User: What surface of this SLAP domain-containing protein from Bacillales does the 64-residue minibinder cover?

Target: MQQLQFEASWDKALAAEDRLEIKRIFDETKRHDQSDIVFTPIREANNHEEALLVTVLVHNFTNESLSFQNTRLLYSIQGEVIAEETFTLPALSIPHKTSMPWTFIFPKGSYQQQSDIVNGHIRLI

Starting binder: SNDDFAELLFEKAKKVDDDIENVWYQKDNGGDIYWFDFKNGQSVFFRVEIKSEEDVDKIVKELE

The two are predicted to dock like this:
């Protein structure tokens, strides 16, 4: 049975209303027929350094824990690859059958500038 | 202003959690969003309307 968990920084900082919203997204997307990794969009922003912050709910639908060490991710909008970045995230370990929110940060210069009409999608390569 | 509240929130929140590196404001169509940046490189969003220093103090209390 899929579980929703929060990493320590998320547990500290997440407002009650946002926690409920993420729970709602989890409940809507927690059923999956495949044993794979799915990134469900939550929110995007640009910070003061012009980095692109892409917040997703990371679903680990596999029977093994998921960690990110030199892990390549693609960010696409409507089928167009906007960015590719390699992540090493020692703070993020996602148990089997567990979903966790996470913000992936694409530095200034690593992504193509786009209109902010629609959110993009992250995919493992 | 919301940027002033973000600065005040940062100053007070850092005192109770040294892992907080910054707090900044994002205007969103669905309301006000404040972001917490942490030393480990993570950023977490916090949707809240802040209208006074009292509101900031309530948020900091929740972080303790």
């Amino acid at each position: 049975m899929q579980q929703l968990q929060f990493e320590a920084s998320w547990d500290k900082a997440l407002a009650a209303e946002d926690r409920l919203e993420i729970k709602r997204i989890f409940d809507e997307t927690k059923r999956h027929d495949q044993s794979d990794i799915v990134f469900t969009p939550i929110r995007e922003a640009n910070n003061h350094e012009e980095a692109l912050l892409v917040t997703v709910l990371v679903h680990n639908f596999t029977n093994e824990s998921l960690s990110f060490q030199n892990t390549r991710l693609l960010y696409s909008i409507q089928g167009e690859v906007i960015a590719e970045e390699t992540f090493t995230l020692p703070a993020l370990s996602i148990p089997h059958k567990t979903s966790m929110p996470w913000t992936f940060i694409f530095p200034k210069g690593s992504y193509q500038q786009q209109s902010d009409i629609v959110n993009g999608h992250i995919r493992l390569i | 202003s919301n940027d002033d509240f973000a600065e005040l929130l940062f100053e007070k929140a850092k005192k109770v959690d040294d892992d907080i590196e910054n707090v900044w404001y994002q205007k969103d169509n669905g309301g006000d969003i404040y972001w917490f940046d942490f030393k480990n490189g993570q950023s977490v969003f916090f949707r809240v309307e802040i209208k006074s220093e009292e509101d900031v103090d309530k948020i900091v209390k929740e972080l303790e």

Model: It covers a largely helical stretch of the target, from S9 to D18, and the neighboring strands that carry R43, L53 and T103. The patch mixes nonpolar surface with charged side chains. The binder faces it with three strands, a loop and the end of its second helix. Every structure and binding change described here comes from computation, not measurement.

User: With the starting binder as the baseline, what does G31K do?

Model: G31K is predicted to improve binding. Glycine in the binder's second strand makes no stable contact, and lysine only grazes target E17. Binder R47, however, now lies against E17 and forms salt bridges with target E17 and E21, so the benefit may be indirect. This mutant becomes the baseline.

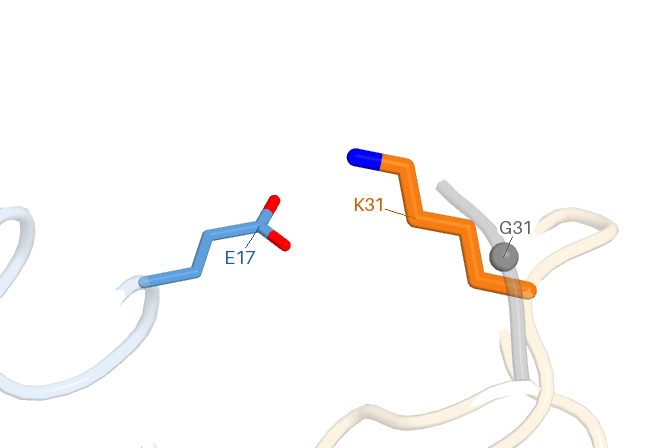
G31K beside target E17, with the old side chain gray, the new one orange and target residues blue. Each close-up shows one of several predicted models, with close polar atoms joined by dashes; the description keeps to bonds found in a majority of the models.

User: What about F45W?

Model: The modelled interaction gets weaker. F45, in the binder's third strand, nestles among target W10, D18, I42, R43 and T55. Tryptophan keeps these neighbors, reaches I22 and hydrogen-bonds to D18, while binder R47 stops packing against target E17. The added contacts do not explain the setback, though the larger ring may fit less comfortably. F45 stays.

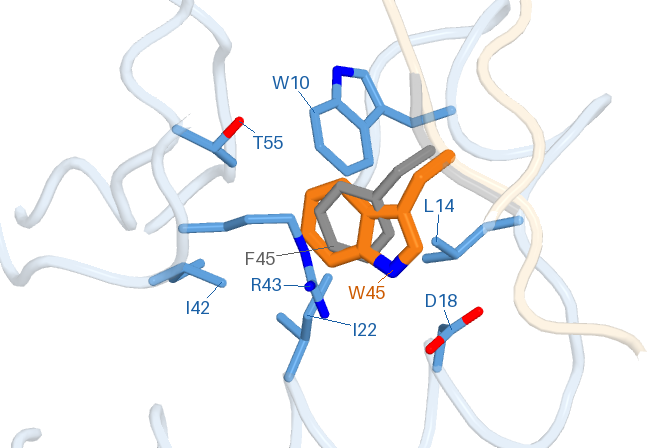
F45W among target W10, D18, I22, I42, R43 and T55.

User: And V44M together with L63M?

Model: The pair is computed to be unfavorable. Third-strand V44 touches target S9, W10, A13 and L14, and methionine loses S9. In the second helix, M63 gives up leucine's contact with target K12. Binder F36 and F38 also come away from target A13. Either mutation could be responsible, and neither is kept.

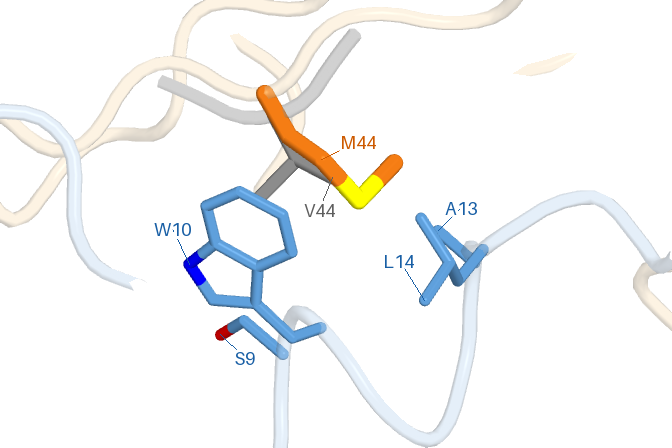
V44M with target S9, W10, A13 and L14.

User: How does R47T fare?

Model: The modelled interaction gets much stronger. Arginine in the third strand forms salt bridges with target E17, D18 and E21, but also sits near the positive target R43. Threonine retains the E17 packing and the backbone hydrogen bond to D18, and adds a side-chain hydrogen bond to D18. Elsewhere, binder Q26 bonds to the backbone of target E44, and binder F46 meets target A13. A short, neutral hydroxyl probably satisfies D18 without repelling R43. R47T joins the baseline.

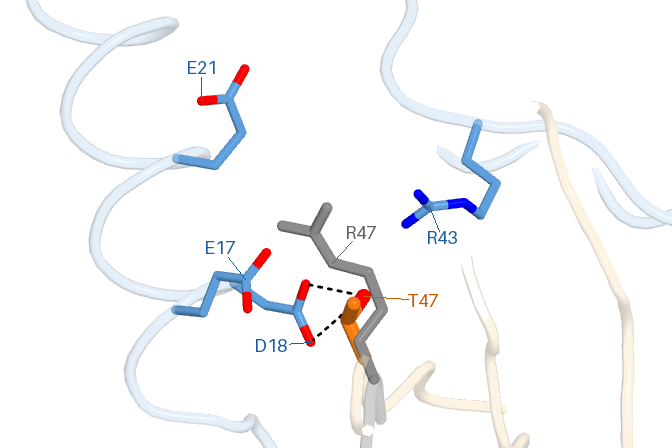
R47T near target E17, D18, E21 and R43.

User: What happens with F38T and T47K?

Model: Together they are predicted to impair binding severely. Second-strand F38 rests on target S9 and A13, whereas threonine only brushes S9. K47 pairs with target E21, but loses the side-chain hydrogen bond to D18 and returns positive charge to the vicinity of R43. Binder Q26 loses its bond to target E44, and binder K31 loses the salt bridge it makes with target E17 in the baseline. The effects cannot be separated, and both mutations are dropped.

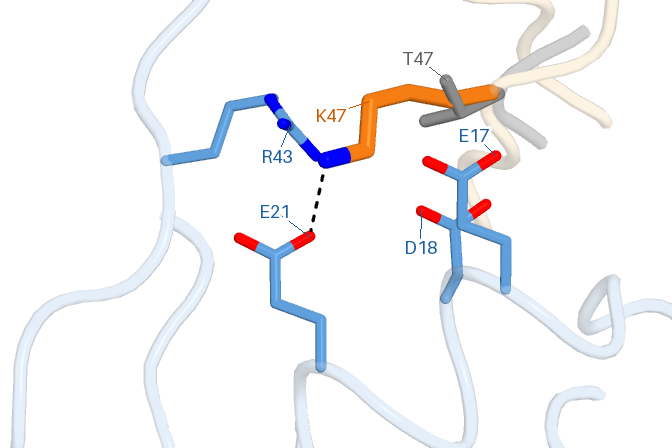
T47K near target E17, D18, E21 and R43.

User: What do D17T and Q42M do together?

Model: They are computed to be highly unfavorable. The binder's loop residue D17 forms a salt bridge with target K12, a contact threonine lacks. Third-strand Q42 lies against target W102 and hydrogen-bonds to the backbone and side chain of T103. Methionine touches target E7, S9 and W102 but cannot replace those bonds. Lost polar pairing at either site could account for the result, as could binder V44 leaving target S9 and L14. The baseline stands.

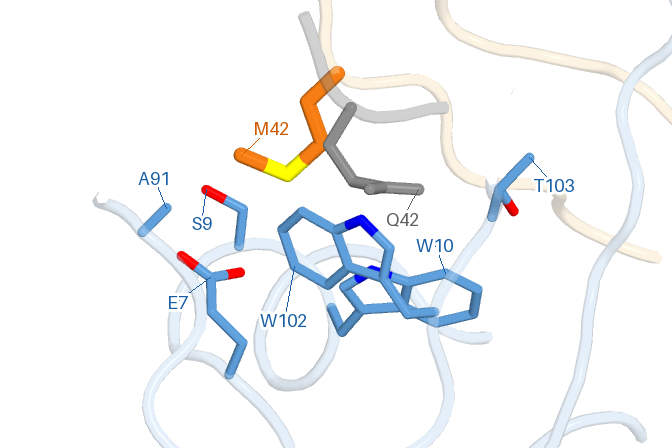
Q42M with target E7, S9, W102 and T103.

User: How about E62Q with L63F?

Model: This mutant is predicted to improve binding. Both positions lie at the end of the second helix. E62 has no lasting contact, while glutamine hydrogen-bonds to the backbone of target K12 and L14. L63 only skims target K12 and A13, while phenylalanine settles onto A13. These gains seem to outweigh the loss of binder D17's packing on K12 and binder Q26's bond to target E44. Both mutations are carried forward, with the credit shared.

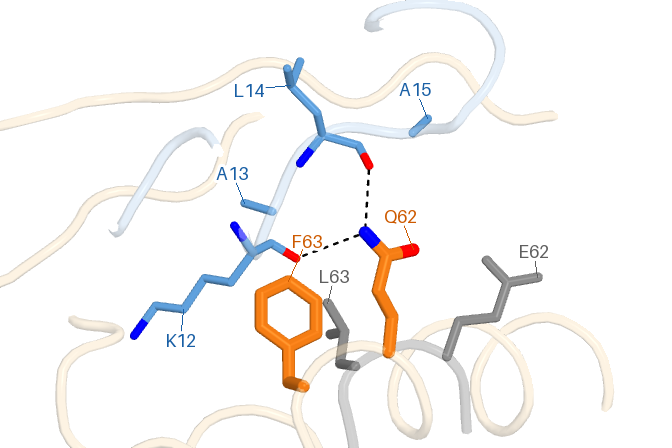
E62Q and L63F beside target K12, A13, L14 and A15.

User: What is the effect of D28W?

Model: It weakens the modelled interaction. D28, in the first strand, forms a salt bridge with target R43. Tryptophan leans on that arginine instead, and binder I33 loses its own contact with it. The bulky ring may disturb the packing around R43, and D28 is retained.

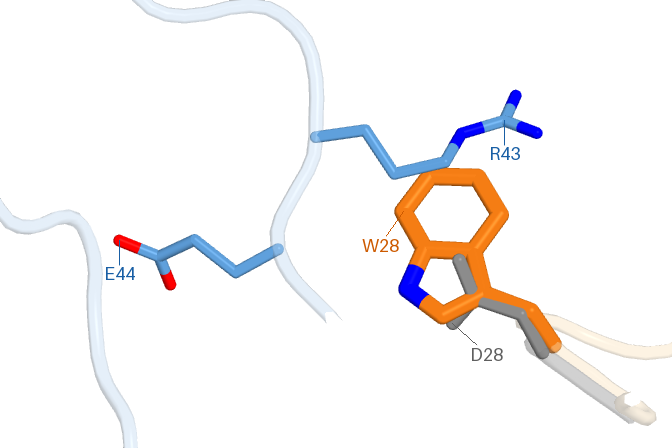
D28W beside target R43 and E44.

User: And V44R?

Model: Predicted binding is essentially unchanged. Arginine still touches target S9 and W10 and adds hydrogen bonds to S9, but gives up valine's contacts with A13 and L14. The binder's helix end gains contacts with target K12 and A13, while binder D17 and D19 lose their salt bridges to K12. Gains and losses may cancel, and the baseline keeps V44.

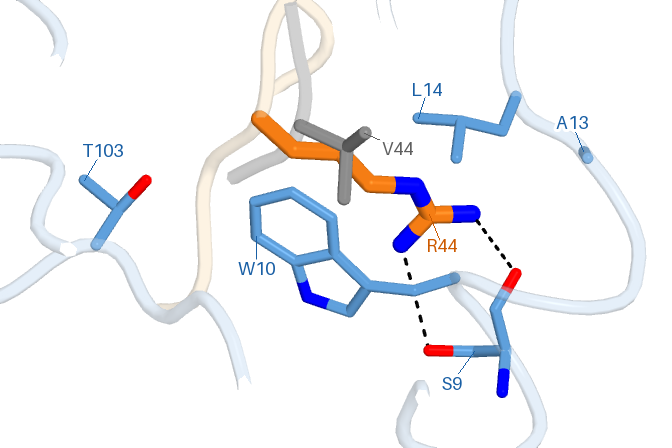
V44R with target S9, W10, A13, L14 and T103.

User: What comes of Q26A plus T47R?

Model: The combination is computed to be unfavorable. First-strand Q26 is only in glancing contact with target E44 and A45, and alanine has no steady partner. R47 forms salt bridges with target D18 and E21 but again approaches R43, and binder K31 loses its bridge to target E17. This agrees with the earlier preference for threonine, although Q26A may contribute. Neither is adopted.

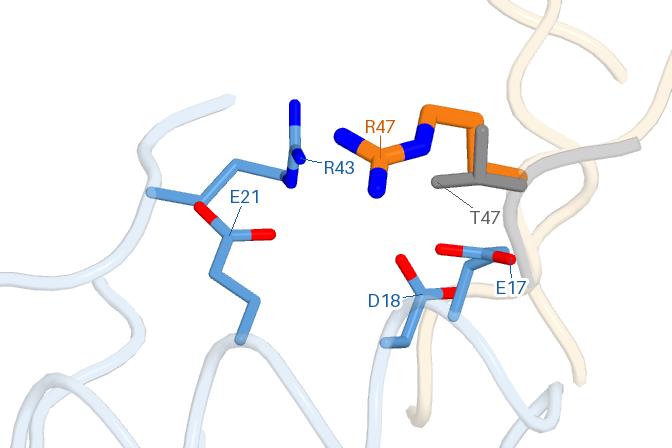
T47R near target E17, D18, E21 and R43.

User: What does I33D do?

Model: The modelled interaction gets much weaker. Second-strand I33 rests against target R43, and aspartate keeps that contact while adding a salt bridge. However, R43 loses its bridge to binder D28 and its packing with binder W35. Binder K31 also loses target E17 and ends up near R43's like charge. The new charge appears to disrupt a network that isoleucine supports, so I33 stays.

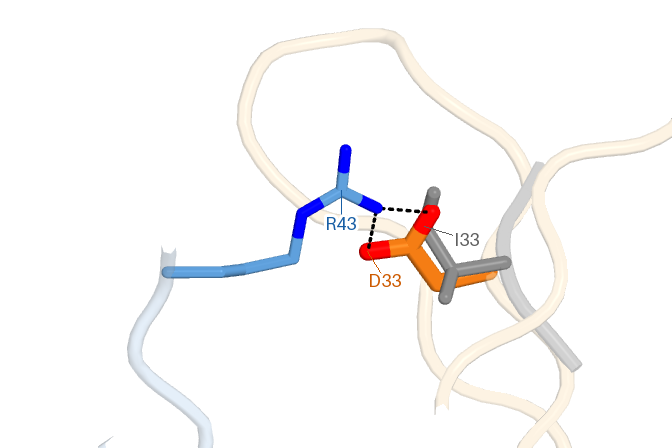
I33D beside target R43.

User: How does K31R compare?

Model: It is computed to be about neutral. Lysine and arginine each form a salt bridge with target E17, which suggests that either positive side chain serves here. K31 remains in the baseline.

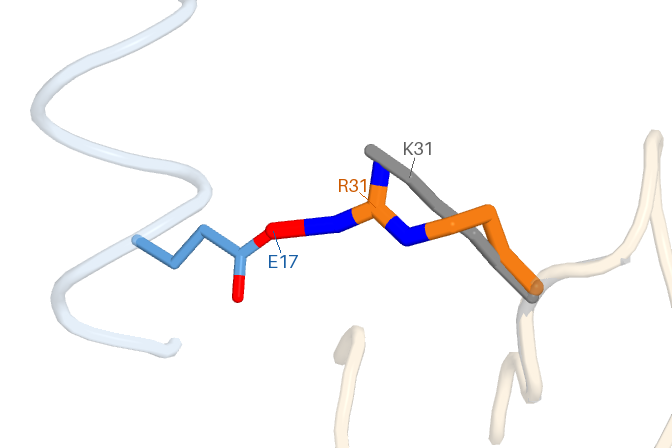
K31R beside target E17.

User: What about T47I?

Model: T47I is predicted to impair binding. Isoleucine keeps the backbone hydrogen bond to target D18 and packs against that residue instead of E17, but it has no hydroxyl to offer. Binder K31 again trades its bridge with target E17 for a position near target R43. Since both side chains are branched and uncharged, the comparison suggests that threonine's hydroxyl or smaller size matters. T47 is kept.

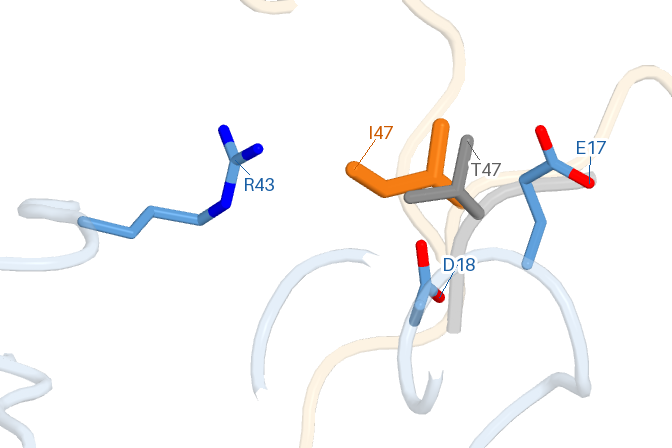
T47I near target E17, D18 and R43.

User: And G41K with F45L?

Model: The modelled interaction weakens with this third-strand pair. Position 41 hardly reaches target I105 as either glycine or lysine. L45 holds on to target W10, D18 and R43 but loses phenylalanine's contacts with I42 and T55. Binder D19 and F38 also let go of target K12. Leucine may underfill the pocket, though a cost from replacing glycine cannot be excluded. The baseline is unchanged.

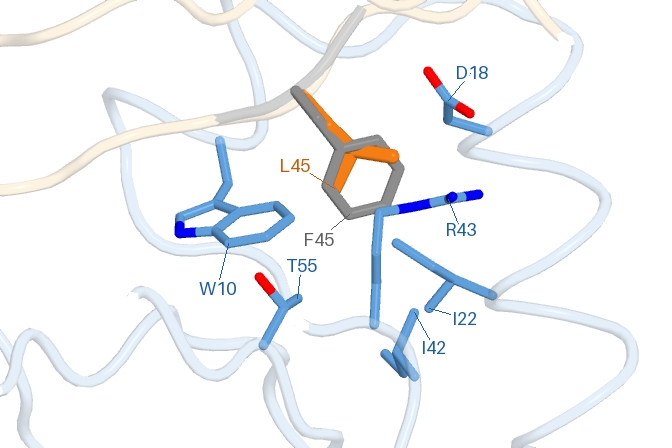
F45L among target W10, D18, I22, I42, R43 and T55.

User: How do F46L and F63V fare together?

Model: They are predicted to impair binding greatly. Third-strand F46 spans target A13, L14 and A15, while leucine here reaches only A15. V63 touches target K12 in place of A13, and binder F38 loses both of those residues. Smaller side chains plausibly leave this stretch poorly covered, but this mutant alone cannot apportion the loss. Neither mutation is kept.

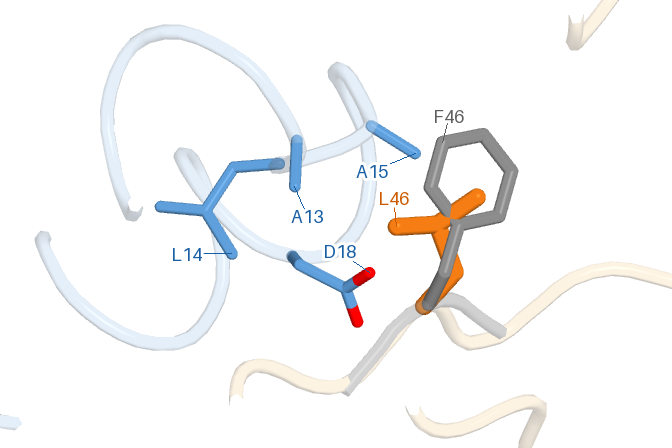
F46L with target A13, L14, A15 and D18.

User: What happens with D28S?

Model: The modelled interaction stays about the same. Serine makes only a faint contact with target R43, so the salt bridge disappears, along with binder I33's packing on R43. D28W loses those same contacts, which suggests that its penalty comes from bulk and that this bridge is dispensable. The baseline retains D28.

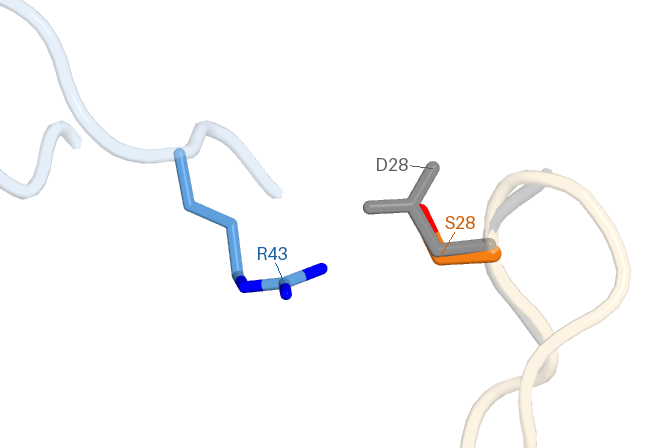
D28S beside target R43.

User: What does F46W do?

Model: It is computed to be strongly unfavorable. Tryptophan touches target A13, L14 and A15 just as phenylalanine does, but binder Q62 loses its hydrogen bonds to the backbone of target K12 and L14. The larger ring may crowd the end of the binder's helix. F46 stays.

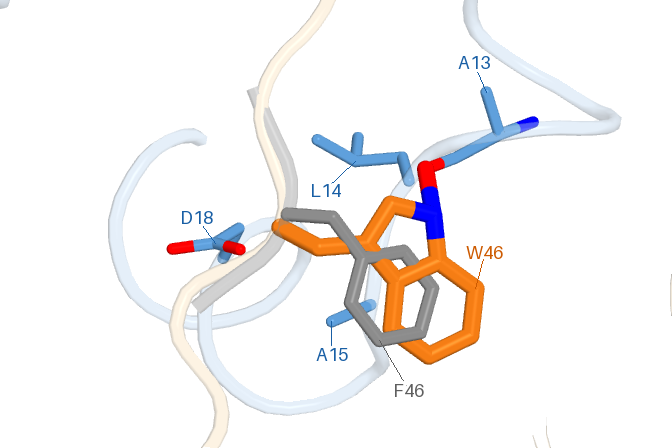
F46W with target A13, L14, A15 and D18.

User: And F46L by itself?

Model: The modelled interaction gets far weaker. Leucine keeps target L14 and A15 but loses A13. Binder F38 also leaves target K12 and A13, and binder D19 loses its salt bridge to K12. F46L is therefore enough for a large predicted loss without F63V, perhaps because the phenyl ring helps seat its neighbors. It is not adopted.

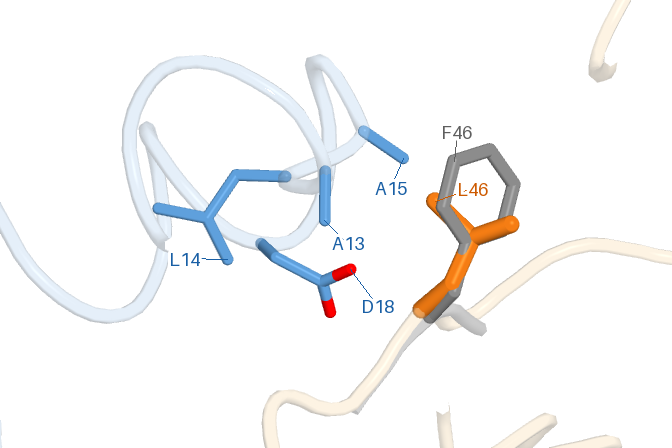
F46L alone, with target A13, L14, A15 and D18.

User: Which design comes out best overall?

Model: The baseline carrying G31K, R47T, E62Q and L63F, whose modelled interaction is much stronger than that of the starting binder.

Its sequence is: SNDDFAELLFEKAKKVDDDIENVWYQKDNGKDIYWFDFKNGQSVFFTVEIKSEEDVDKIVKQFE

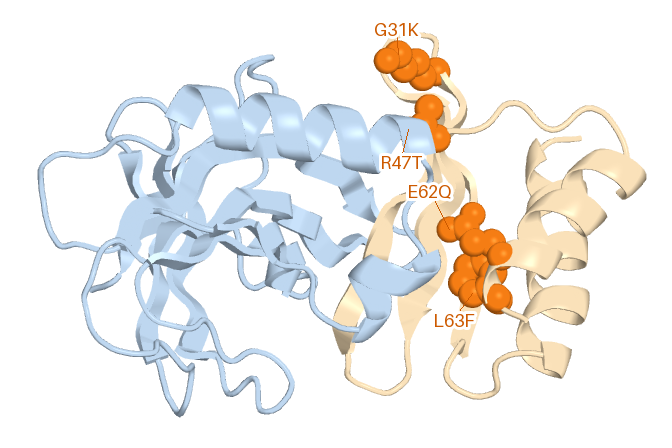
The whole final complex, with the target pale blue, the binder pale orange and the side chains that differ from the start as orange spheres.

User: What does this target want from a binder?

Model: The predictions favor an interface centered on the binder's third strand. Phenylalanine suits position 45, in the pocket around target W10, I42 and T55, and position 46, across target A13 to A15. Tryptophan is computed to be unfavorable at both, as is leucine at 46 and possibly at 45. Position 47 does best with threonine, which can hydrogen-bond to target D18 without placing positive charge beside target R43.

Around that center, the predictions favor nonpolar I33 against target R43, lysine or arginine at 31 facing target E17, and the Q62 and F63 pair along target K12 to L14. Binder Q42, which bonds to target T103, looks worth preserving along with binder D17 and F38, though the evidence for each comes from paired mutations. There is some freedom at 28, which accepts serine, and at 44, which accepts arginine.

The changes to avoid are resizing the central rings, a long positive or purely nonpolar side chain at 47, an acid at 33 and a bulky ring at 28. In these models, an added salt bridge or a bigger side chain is no guarantee of a gain, especially when neighboring contacts are lost in exchange.